The target is the small ribosomal subunit protein uS8m from the CUG-Ser1 clade.

Target sequence: MSLVSLSKFCAHVKNCLNVTLSKTSVPYNRSNLQVAMALYQQGFISSIQRGSTVGPDLKPTEVTPDNINSRRLWIDLKYRNNQSVIRQLELISKPSKKIDLTTEEIKALASGLKVRNIPALQPAECIFIKHDKDILEVQEAAKKGISGQALFRVR

Starting binder sequence: SYEVILDAMKEFFEEMAKDATPESRDMGKKIYNSHKTMFERKVEKGASLEDLEELLKEFRRMLANFFN

A model of the two together, with the target as the first chain:
């Protein structure tokens, strides 16, 4: 997972939420799918579809080496009471400073404690951890006893 | 029964992915694995069969939209 790619994802989504878009897209790749799935799992977005630069696919269109550069993941942004469901979306690890947490630090963070310069969890907030090639929510990571890189937080 | 729902999830993924390129299948596999994890978490927390059936419906909708 590239932290530069994650930074672009977060900035793009925040910009789209600021102008109240119902749908938006990100480049079609594994990293963006993992981040979108993480948000979906926690109820922050409602759907993920493959598509082109102009919109979600209207009929089945396979991804090929010839078209991969123009392919997008389209996501449905959620709003409740005229406000976005995503209120904050911030990196924890940045390209200039990667933050790798031990198993004990992840357990502390999951229990609601501040860890290093990472603020304690807020109500309805999620923190995501990279372990190997996967992304896990911090409480799930703590339960599994893993260590990993702190990626981002959402609320 | 929850095993019936898990089998239905796997069966639906295999059907939607049967003609996909290896790359598309890998991406769809991540969606499948994610929902399987959500299912397992809900079972662990004592979710009702109705809640689990709703997760299956959402999984089917999302996967169909993804391969659409």
């Amino acid at each position: 997972m590239s932290l530069v790619s994650l930074s672009k994802f977060c900035a793009h989504v925040k910009n789209c939420l600021n102008v109240t878009l119902s749908k938006t897209s990100v480049p079609y790749n594994r990293s963006n799918l993992q981040v979108a799935m993480a948000l979906y799992q926690q109820g922050f977005i409602s759907s993920i579809q493959r598509g082109s630069t102009v919109g979600p696919d209207l009929k089945p269109t396979e991804v090929t080496p010839d078209n991969i550069n123009s392919r997008r993941l389209w996501i449905d942004l959620k709003y409740r009471n005229n406000q976005s469901v995503i209120r904050q979306l911030e990196l924890i690890s940045k390209p200039s400073k990667k933050i790798d947490l031990t198993t004990e630090e992840i357990k502390a963070l999951a229990s609601g404690l501040k860890v290093r310069n990472i603020p304690a969890l807020q109500p309805a907030e999620c923190i995501f951890i990279k372990h190997d090639k996967d992304i896990l929510e911090v409480q799930e990571a703590a339960k599994k006893g893993i260590s990993g890189q702190a990626l981002f937080r959402v609320r | 029964s929850y095993e019936v729902i898990l089998d239905a999830m796997k069966e639906f993924f295999e059907e939607m992915a049967k003609d996909a390129t290896p790359e598309s299948r890998d991406m769809g596999k991540k969606i499948y694995n994610s929902h399987k994890t959500m299912f397992e978490r809900k079972v662990e927390k004592g979710a009702s069969l109705e809640d689990l059936e709703e997760l299956l419906k959402e999984f089917r909708r999302m996967l169909a939209n993804f391969f659409n």

Every structure and binding outcome here comes from prediction, and nothing has been measured.

Swapping in four binder mutations, methionine 27 to tyrosine, serine 34 to histidine, arginine 41 to lysine and phenylalanine 67 to tryptophan, is predicted to give a far weaker binder. In the starting design, Met27 on helix 2 lies against the target's Tyr28, Asn29, Arg30 and Leu33, Ser34 hydrogen-bonds to target Gln41, and Arg41 pairs with target Glu140. The mutant cannot be placed reliably, so no single cause stands out, and the starting design remains the baseline.

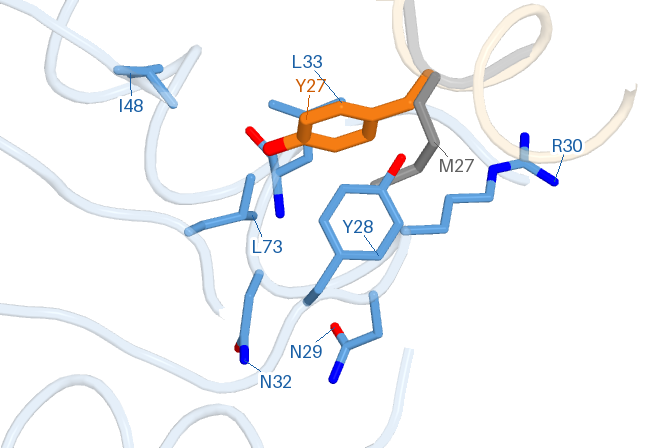
Methionine 27 to tyrosine, overlaid on the earlier pose near target Tyr28, Asn29, Arg30 and Leu33, with the old side chain gray, the new one orange and target residues blue. The close-ups each come from a single predicted structure, whose polar contacts are dashed; only those that persist from model to model count as bonds in the text.

For lysine 30 to valine, the predicted verdict is strongly beneficial. The binder's lysine holds a positive charge close to target Arg30. Valine keeps the packing against target Arg30 and Leu33 and adds Gln34. Replacing repulsion with a compact nonpolar contact probably outweighs the hydrogen bonds lost at binder Ser24 and Ser34. This mutant becomes the baseline.

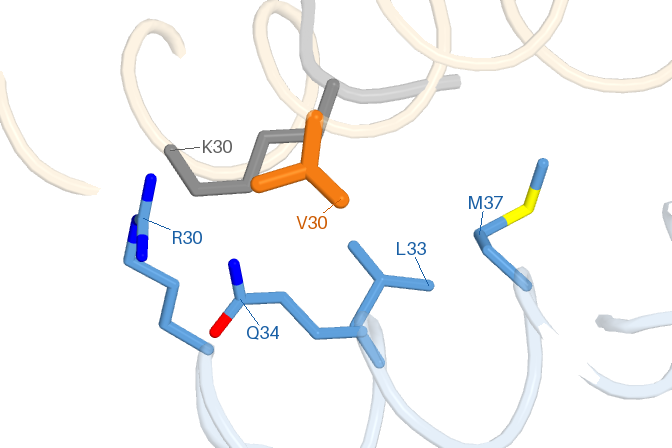
Lysine 30 to valine, beside target Arg30, Leu33, Gln34 and Met37.

With glutamate 23 to aspartate, the binder is expected to grip the target about as well as before. Glutamate rests against target Tyr28 and hydrogen-bonds to it, while the shorter aspartate hardly reaches it. That contact seems to contribute little, and the baseline keeps glutamate.

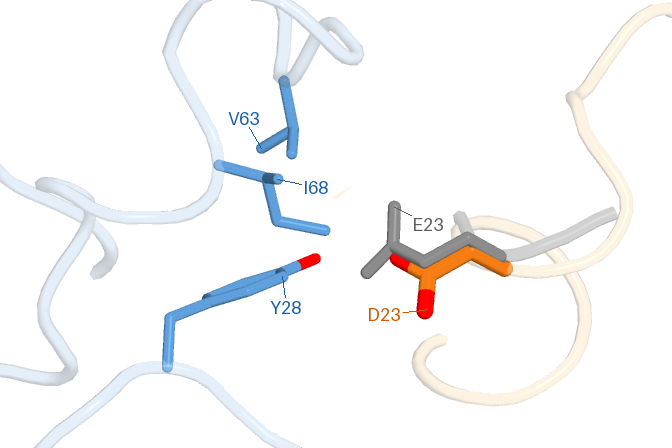
Glutamate 23 to aspartate, near target Tyr28, Val63 and Ile68.

Introducing serine 34 to methionine, arginine 41 to tyrosine, glutamate 44 to aspartate and asparagine 65 to tryptophan leaves an equally good binder by prediction. Binder Met34 spreads across target Gln34, Met37 and Ala38, where serine meets only Met37. However, the salt bridges to target Glu140 and Lys143 give way to packing, and binder Trp65 loses the asparagine's hydrogen bonds to target Arg50. Gains and losses may cancel, and none of the four is kept.

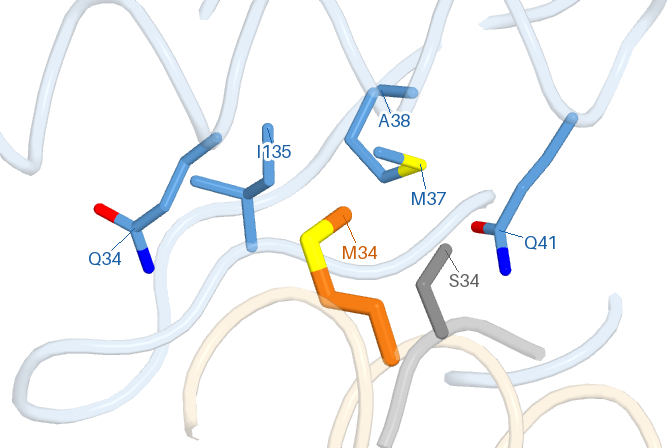
Serine 34 to methionine, among target Gln34, Met37, Ala38 and Gln41.

The computed verdict on valine 30 to serine is strongly detrimental. Serine hydrogen-bonds to target Arg30 but gives up the valine's packing against Arg30, Leu33 and Gln34, and binder Phe66 also parts from target Leu33. Since serine is uncharged too, valine's advantage probably involves nonpolar contact as well as removal of the lysine's charge. Valine stays.

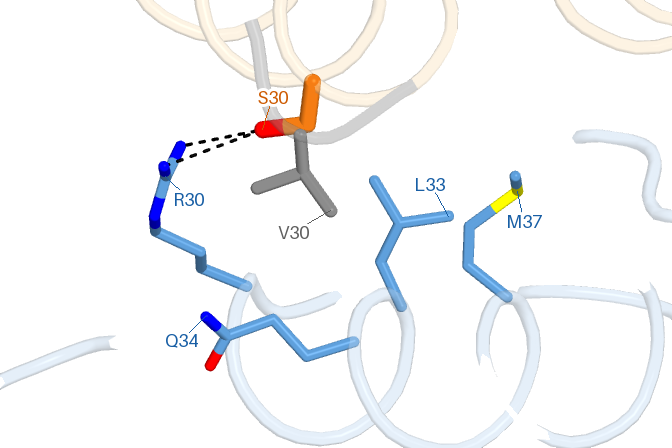
Valine 30 to serine, beside target Arg30, Leu33, Gln34 and Met37.

With valine 30 to isoleucine and serine 34 to threonine, the modelled binder grips the target better. Each side chain grows by one carbon: binder Ile30 extends to target Met37, and binder Thr34 adds target Gln41 to its contact with Met37. Binder His35 also gains packing and a hydrogen bond with target Tyr40, although the salt bridge to target Lys143 disappears. Helix 2 seems to fit more closely, with the credit belonging to the pair, and both enter the baseline.

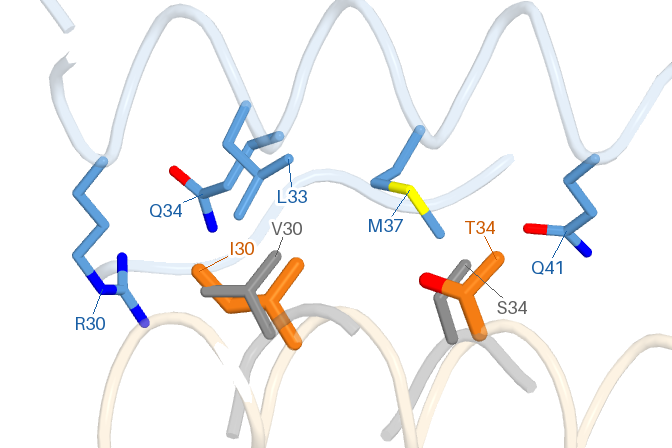
Valine 30 to isoleucine and serine 34 to threonine, facing target Leu33, Gln34, Met37 and Gln41.

Swapping in glutamate 23 to phenylalanine, histidine 35 to phenylalanine, lysine 57 to glutamate and phenylalanine 67 to methionine is predicted to leave a much weaker binder. The new rings at binder positions 23 and 35 touch target Tyr28 and Tyr40 respectively, but cannot make the former hydrogen bonds. Binder positions 57 and 67 have little or no target contact before or after. The lost bonds may contribute, though they do not clearly explain so large a drop. The baseline stands.

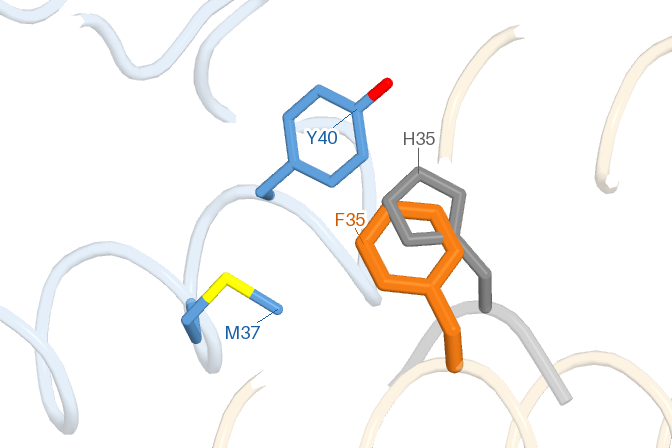
Histidine 35 to phenylalanine, next to target Met37 and Tyr40.

For glutamate 23 to glutamine, arginine 41 to lysine, glutamate 58 to lysine and phenylalanine 66 to glutamate, the predicted verdict is detrimental. Phe66, on the binder's helix 3, nestles among target Tyr28, Leu33, Gln49, Arg50 and Leu73. Glutamate offers only hydrogen bonds there, and a charge is probably ill suited to that partly nonpolar patch. Binder positions 23 and 58 also lose hydrogen bonds to target Tyr28 and Tyr40, so the cause may be shared. Nothing is carried forward.

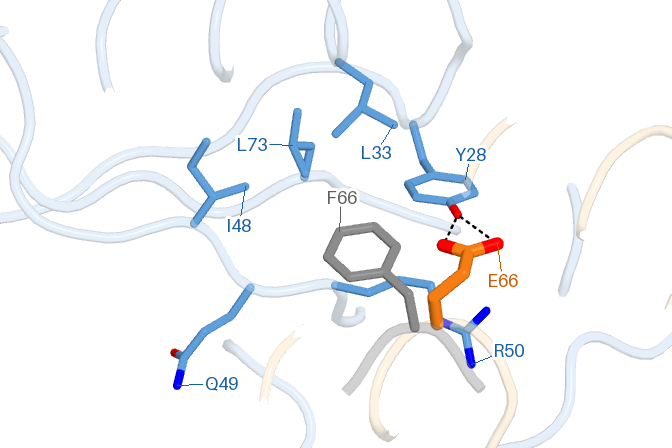
Phenylalanine 66 to glutamate, among target Tyr28, Leu33, Arg50 and Leu73.

With arginine 41 to methionine, glutamate 58 to leucine, phenylalanine 66 to isoleucine and phenylalanine 67 to tryptophan, the binder is expected to grip far worse. The pose shifts: binder Met41 occupies the patch of target Tyr28, Leu33, Arg50 and Leu73 that Phe66 covers in the baseline, while binder Ile66 and Trp67 find no lasting contact. The added nonpolar surface may encourage a competing arrangement. The mutant is set aside.

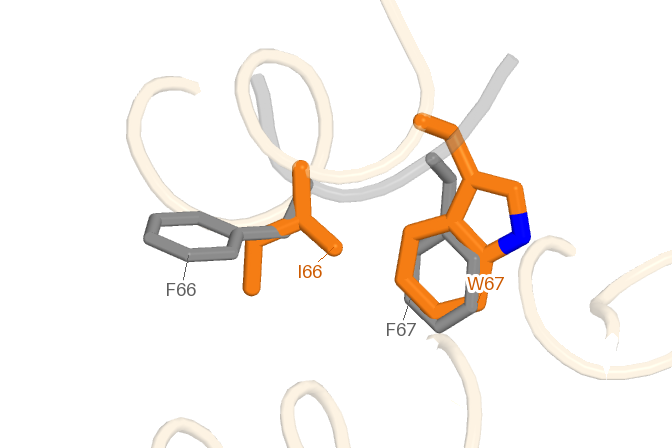
Phenylalanine 66 to isoleucine and phenylalanine 67 to tryptophan, with the old binder overlaid on the new pose and no target residue near enough to draw.

Introducing methionine 27 to lysine and methionine 38 to serine gives a far weaker binder by prediction. In the baseline, Met27 covers target Tyr28, Asn29, Arg30 and Leu33, and Met38 leans on target Tyr40 and Gln41. The mutant has no dependable pose. A positive charge near target Arg30 and the loss of bulk beside Tyr40 are both plausible causes, and both methionines stay.

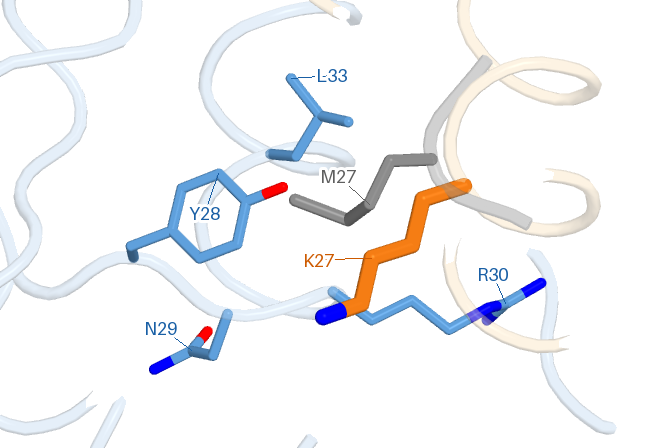
Methionine 27 to lysine, overlaid on the earlier pose near target Tyr28, Asn29, Arg30 and Leu33.

The computed verdict on aspartate 26 to tyrosine, isoleucine 31 to valine, phenylalanine 67 to valine and asparagine 68 to leucine is beneficial. Binder Tyr26 trades a salt bridge with target Arg30 for packing against it, and the terminal Leu68 gains a backbone hydrogen bond to target Arg50. Binder Val31 still meets target Met37, and position 67 still only grazes the target. These modest changes do not reveal which mutation matters, and all four join the baseline.

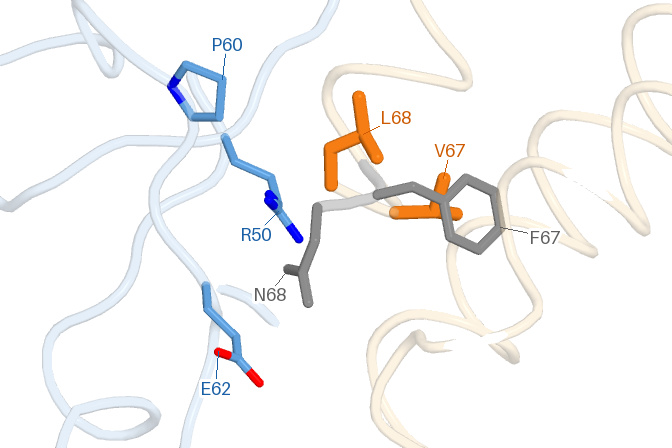
Asparagine 68 to leucine and phenylalanine 67 to valine, near target Arg50, Pro60 and Glu62.

With valine 31 to isoleucine and asparagine 65 to glutamine, the predicted grip is about the same. Either branched side chain at binder position 31 rests on target Met37, and binder Gln65 preserves both the packing against target Gln49 and the hydrogen bond to the backbone of Arg50. Both sites appear to tolerate an extra carbon. The baseline is unchanged.

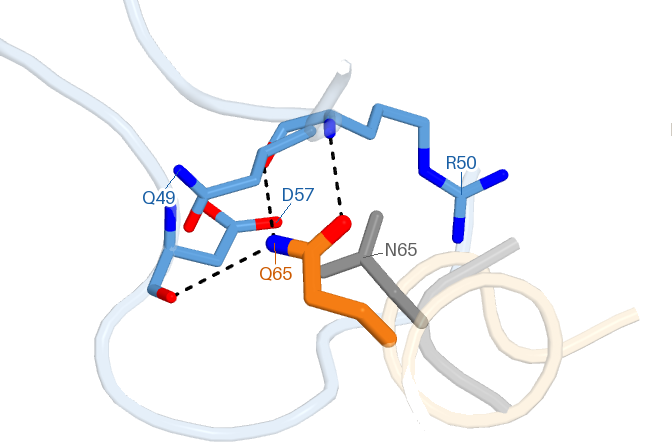
Asparagine 65 to glutamine, beside target Gln49, Arg50 and Asp57.

Swapping in arginine 41 to lysine is expected to leave an equally good binder. The arginine forms a salt bridge with target Glu140 but also sits near the positive Lys143, whereas the new lysine only brushes the target. Attraction and repulsion may be lost together. This suggests that the same mutation is not the main problem in the earlier mutants containing it. Arginine is retained.

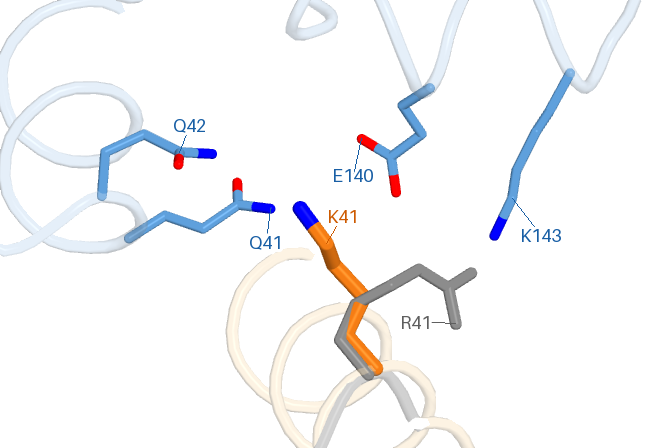
Arginine 41 to lysine, near target Gln41, Gln42, Glu140 and Lys143.

For glutamate 23 to methionine, serine 24 to threonine, isoleucine 30 to valine and phenylalanine 66 to histidine, the modelled verdict is strongly detrimental. Binder His66 keeps contact with target Gln49 and a backbone hydrogen bond with Arg50, but leaves the nonpolar Leu33, Ile48 and Leu73. Binder His35 also lets go of target Tyr40. Valine has already served well at position 30, so the more polar ring at 66 is a likely contributor, though it is not isolated here. None of these is adopted.

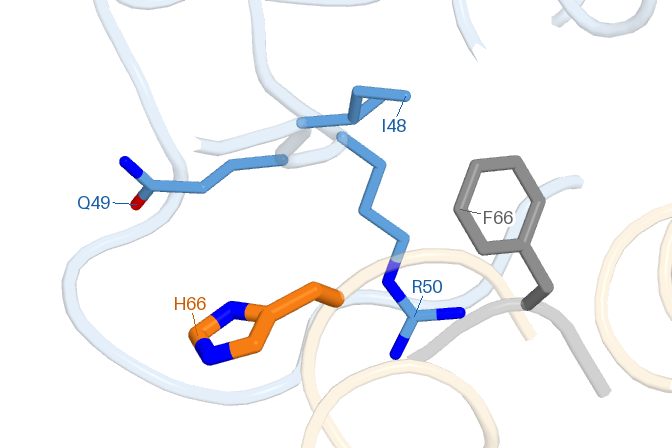
Phenylalanine 66 to histidine, with the old binder overlaid on the new pose near target Ile48, Gln49 and Arg50.

With glutamate 23 to glutamine, methionine 27 to valine, arginine 41 to phenylalanine and arginine 61 to threonine, the binder is predicted to grip far worse. No trustworthy pose emerges. A short, branched valine may be unable to span target Tyr28, Asn29, Arg30 and Leu33 as methionine does, and phenylalanine cannot form a salt bridge with target Glu140. Once again a mutant lacking Met27 cannot be placed, although other mutations accompany the change each time. The baseline holds.

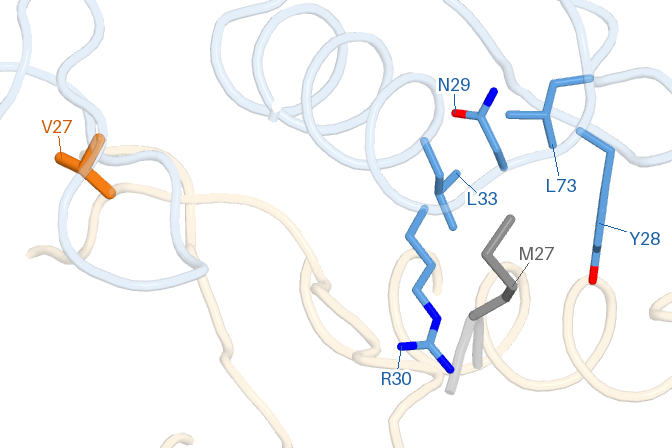
Methionine 27 to valine, overlaid on the earlier pose near target Tyr28, Asn29, Arg30 and Leu33.

Changing phenylalanine 66 to glutamine leaves a weaker binder by prediction. The ring's packing against target Leu33, Ile48, Gln49, Arg50 and Leu73 gives way to a backbone hydrogen bond with Tyr28, and the binder's neighboring Asn65 loses contacts as well. This mutation isolates position 66 and suggests that polar bonding cannot replace a large nonpolar group there. Phenylalanine stays.

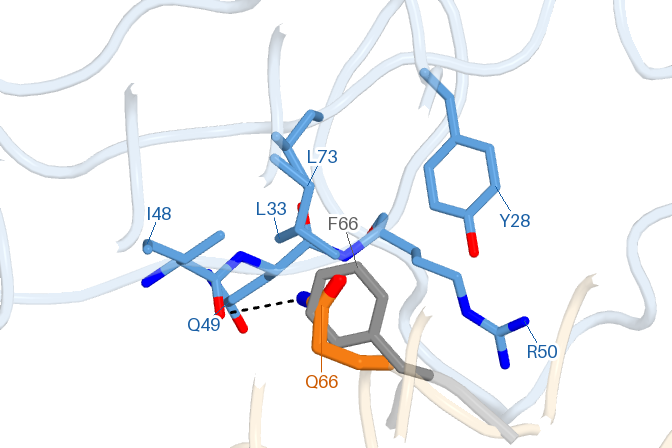
Phenylalanine 66 to glutamine, among target Tyr28, Leu33, Ile48, Arg50 and Leu73.

The computed verdict on tyrosine 26 to glutamate with histidine 35 to phenylalanine is inconsequential. Binder Glu26 still lies against target Arg30 and adds a salt bridge, while binder Phe35 loses the hydrogen bond to target Tyr40 but packs against both Tyr40 and Met37. Either both are tolerated or their effects offset, which makes Phe35 alone a doubtful explanation for the earlier large drop. Neither is kept.

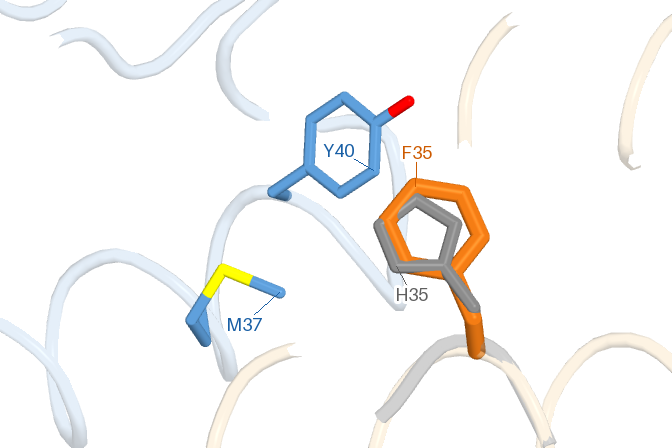
Histidine 35 to phenylalanine, beside target Met37 and Tyr40.

With isoleucine 30 to tryptophan, the modelled binder grips the target worse. Tryptophan keeps the contacts with target Leu33 and Gln34 and adds Met37, but binder Met27 loses its packing against target Tyr28 and Asn29, and binder Tyr26 exchanges packing against target Arg30 for a hydrogen bond. The bulky ring probably pushes its neighbors out of place, and isoleucine is retained.

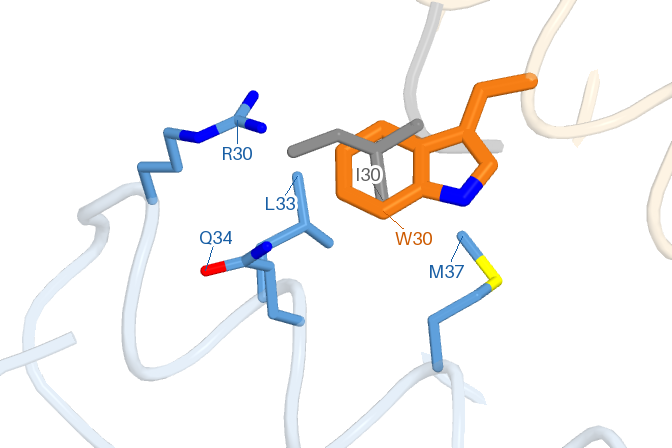
Isoleucine 30 to tryptophan, beside target Arg30, Leu33, Gln34 and Met37.

The best design overall is the baseline carrying aspartate 26 to tyrosine, lysine 30 to isoleucine, isoleucine 31 to valine, serine 34 to threonine, phenylalanine 67 to valine and asparagine 68 to leucine. It is predicted to bind far better than the starting design, with a confidently modelled interface.

Final binder sequence: SYEVILDAMKEFFEEMAKDATPESRYMGKIVYNTHKTMFERKVEKGASLEDLEELLKEFRRMLANFVL

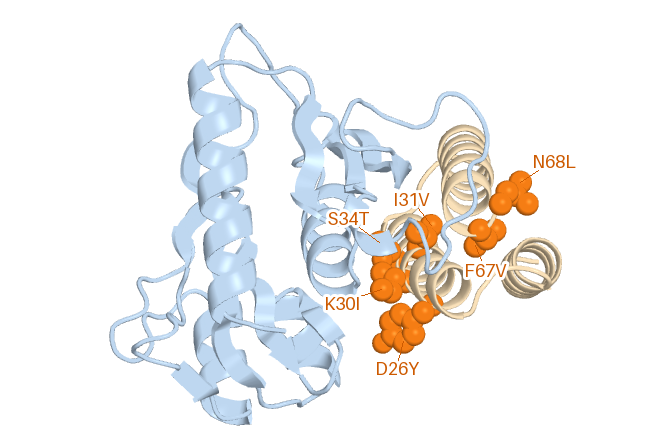
The whole final complex, with the target pale blue, the binder pale orange and the side chains that differ from the start as orange spheres.

The predictions favor a binder that lays a largely nonpolar face of helix 2 along target Leu33, Met37 and Tyr40. The clearest preference is at binder position 30, which suits a medium, branched hydrophobic side chain such as valine or isoleucine. Lysine, serine and tryptophan all fare worse there. On helix 3, the predictions favor phenylalanine at position 66, set against target Leu33, Ile48 and Leu73. Binder Met27 also looks worth preserving, though that evidence comes only from combined mutations.

Around these, binder Val31, Thr34, His35, Met38 and Met62 cover target Met37, Tyr40 and Gln41, while binder Asn65 and Leu68 hydrogen-bond to target Arg50. Conservative changes at binder positions 23, 31, 41 and 65 make little predicted difference, and salt bridges at the edge show no clear benefit. The things to avoid are a positive charge beside target Arg30, too little or too much bulk at binder position 30, and a polar replacement for Phe66, even one that brings a new hydrogen bond.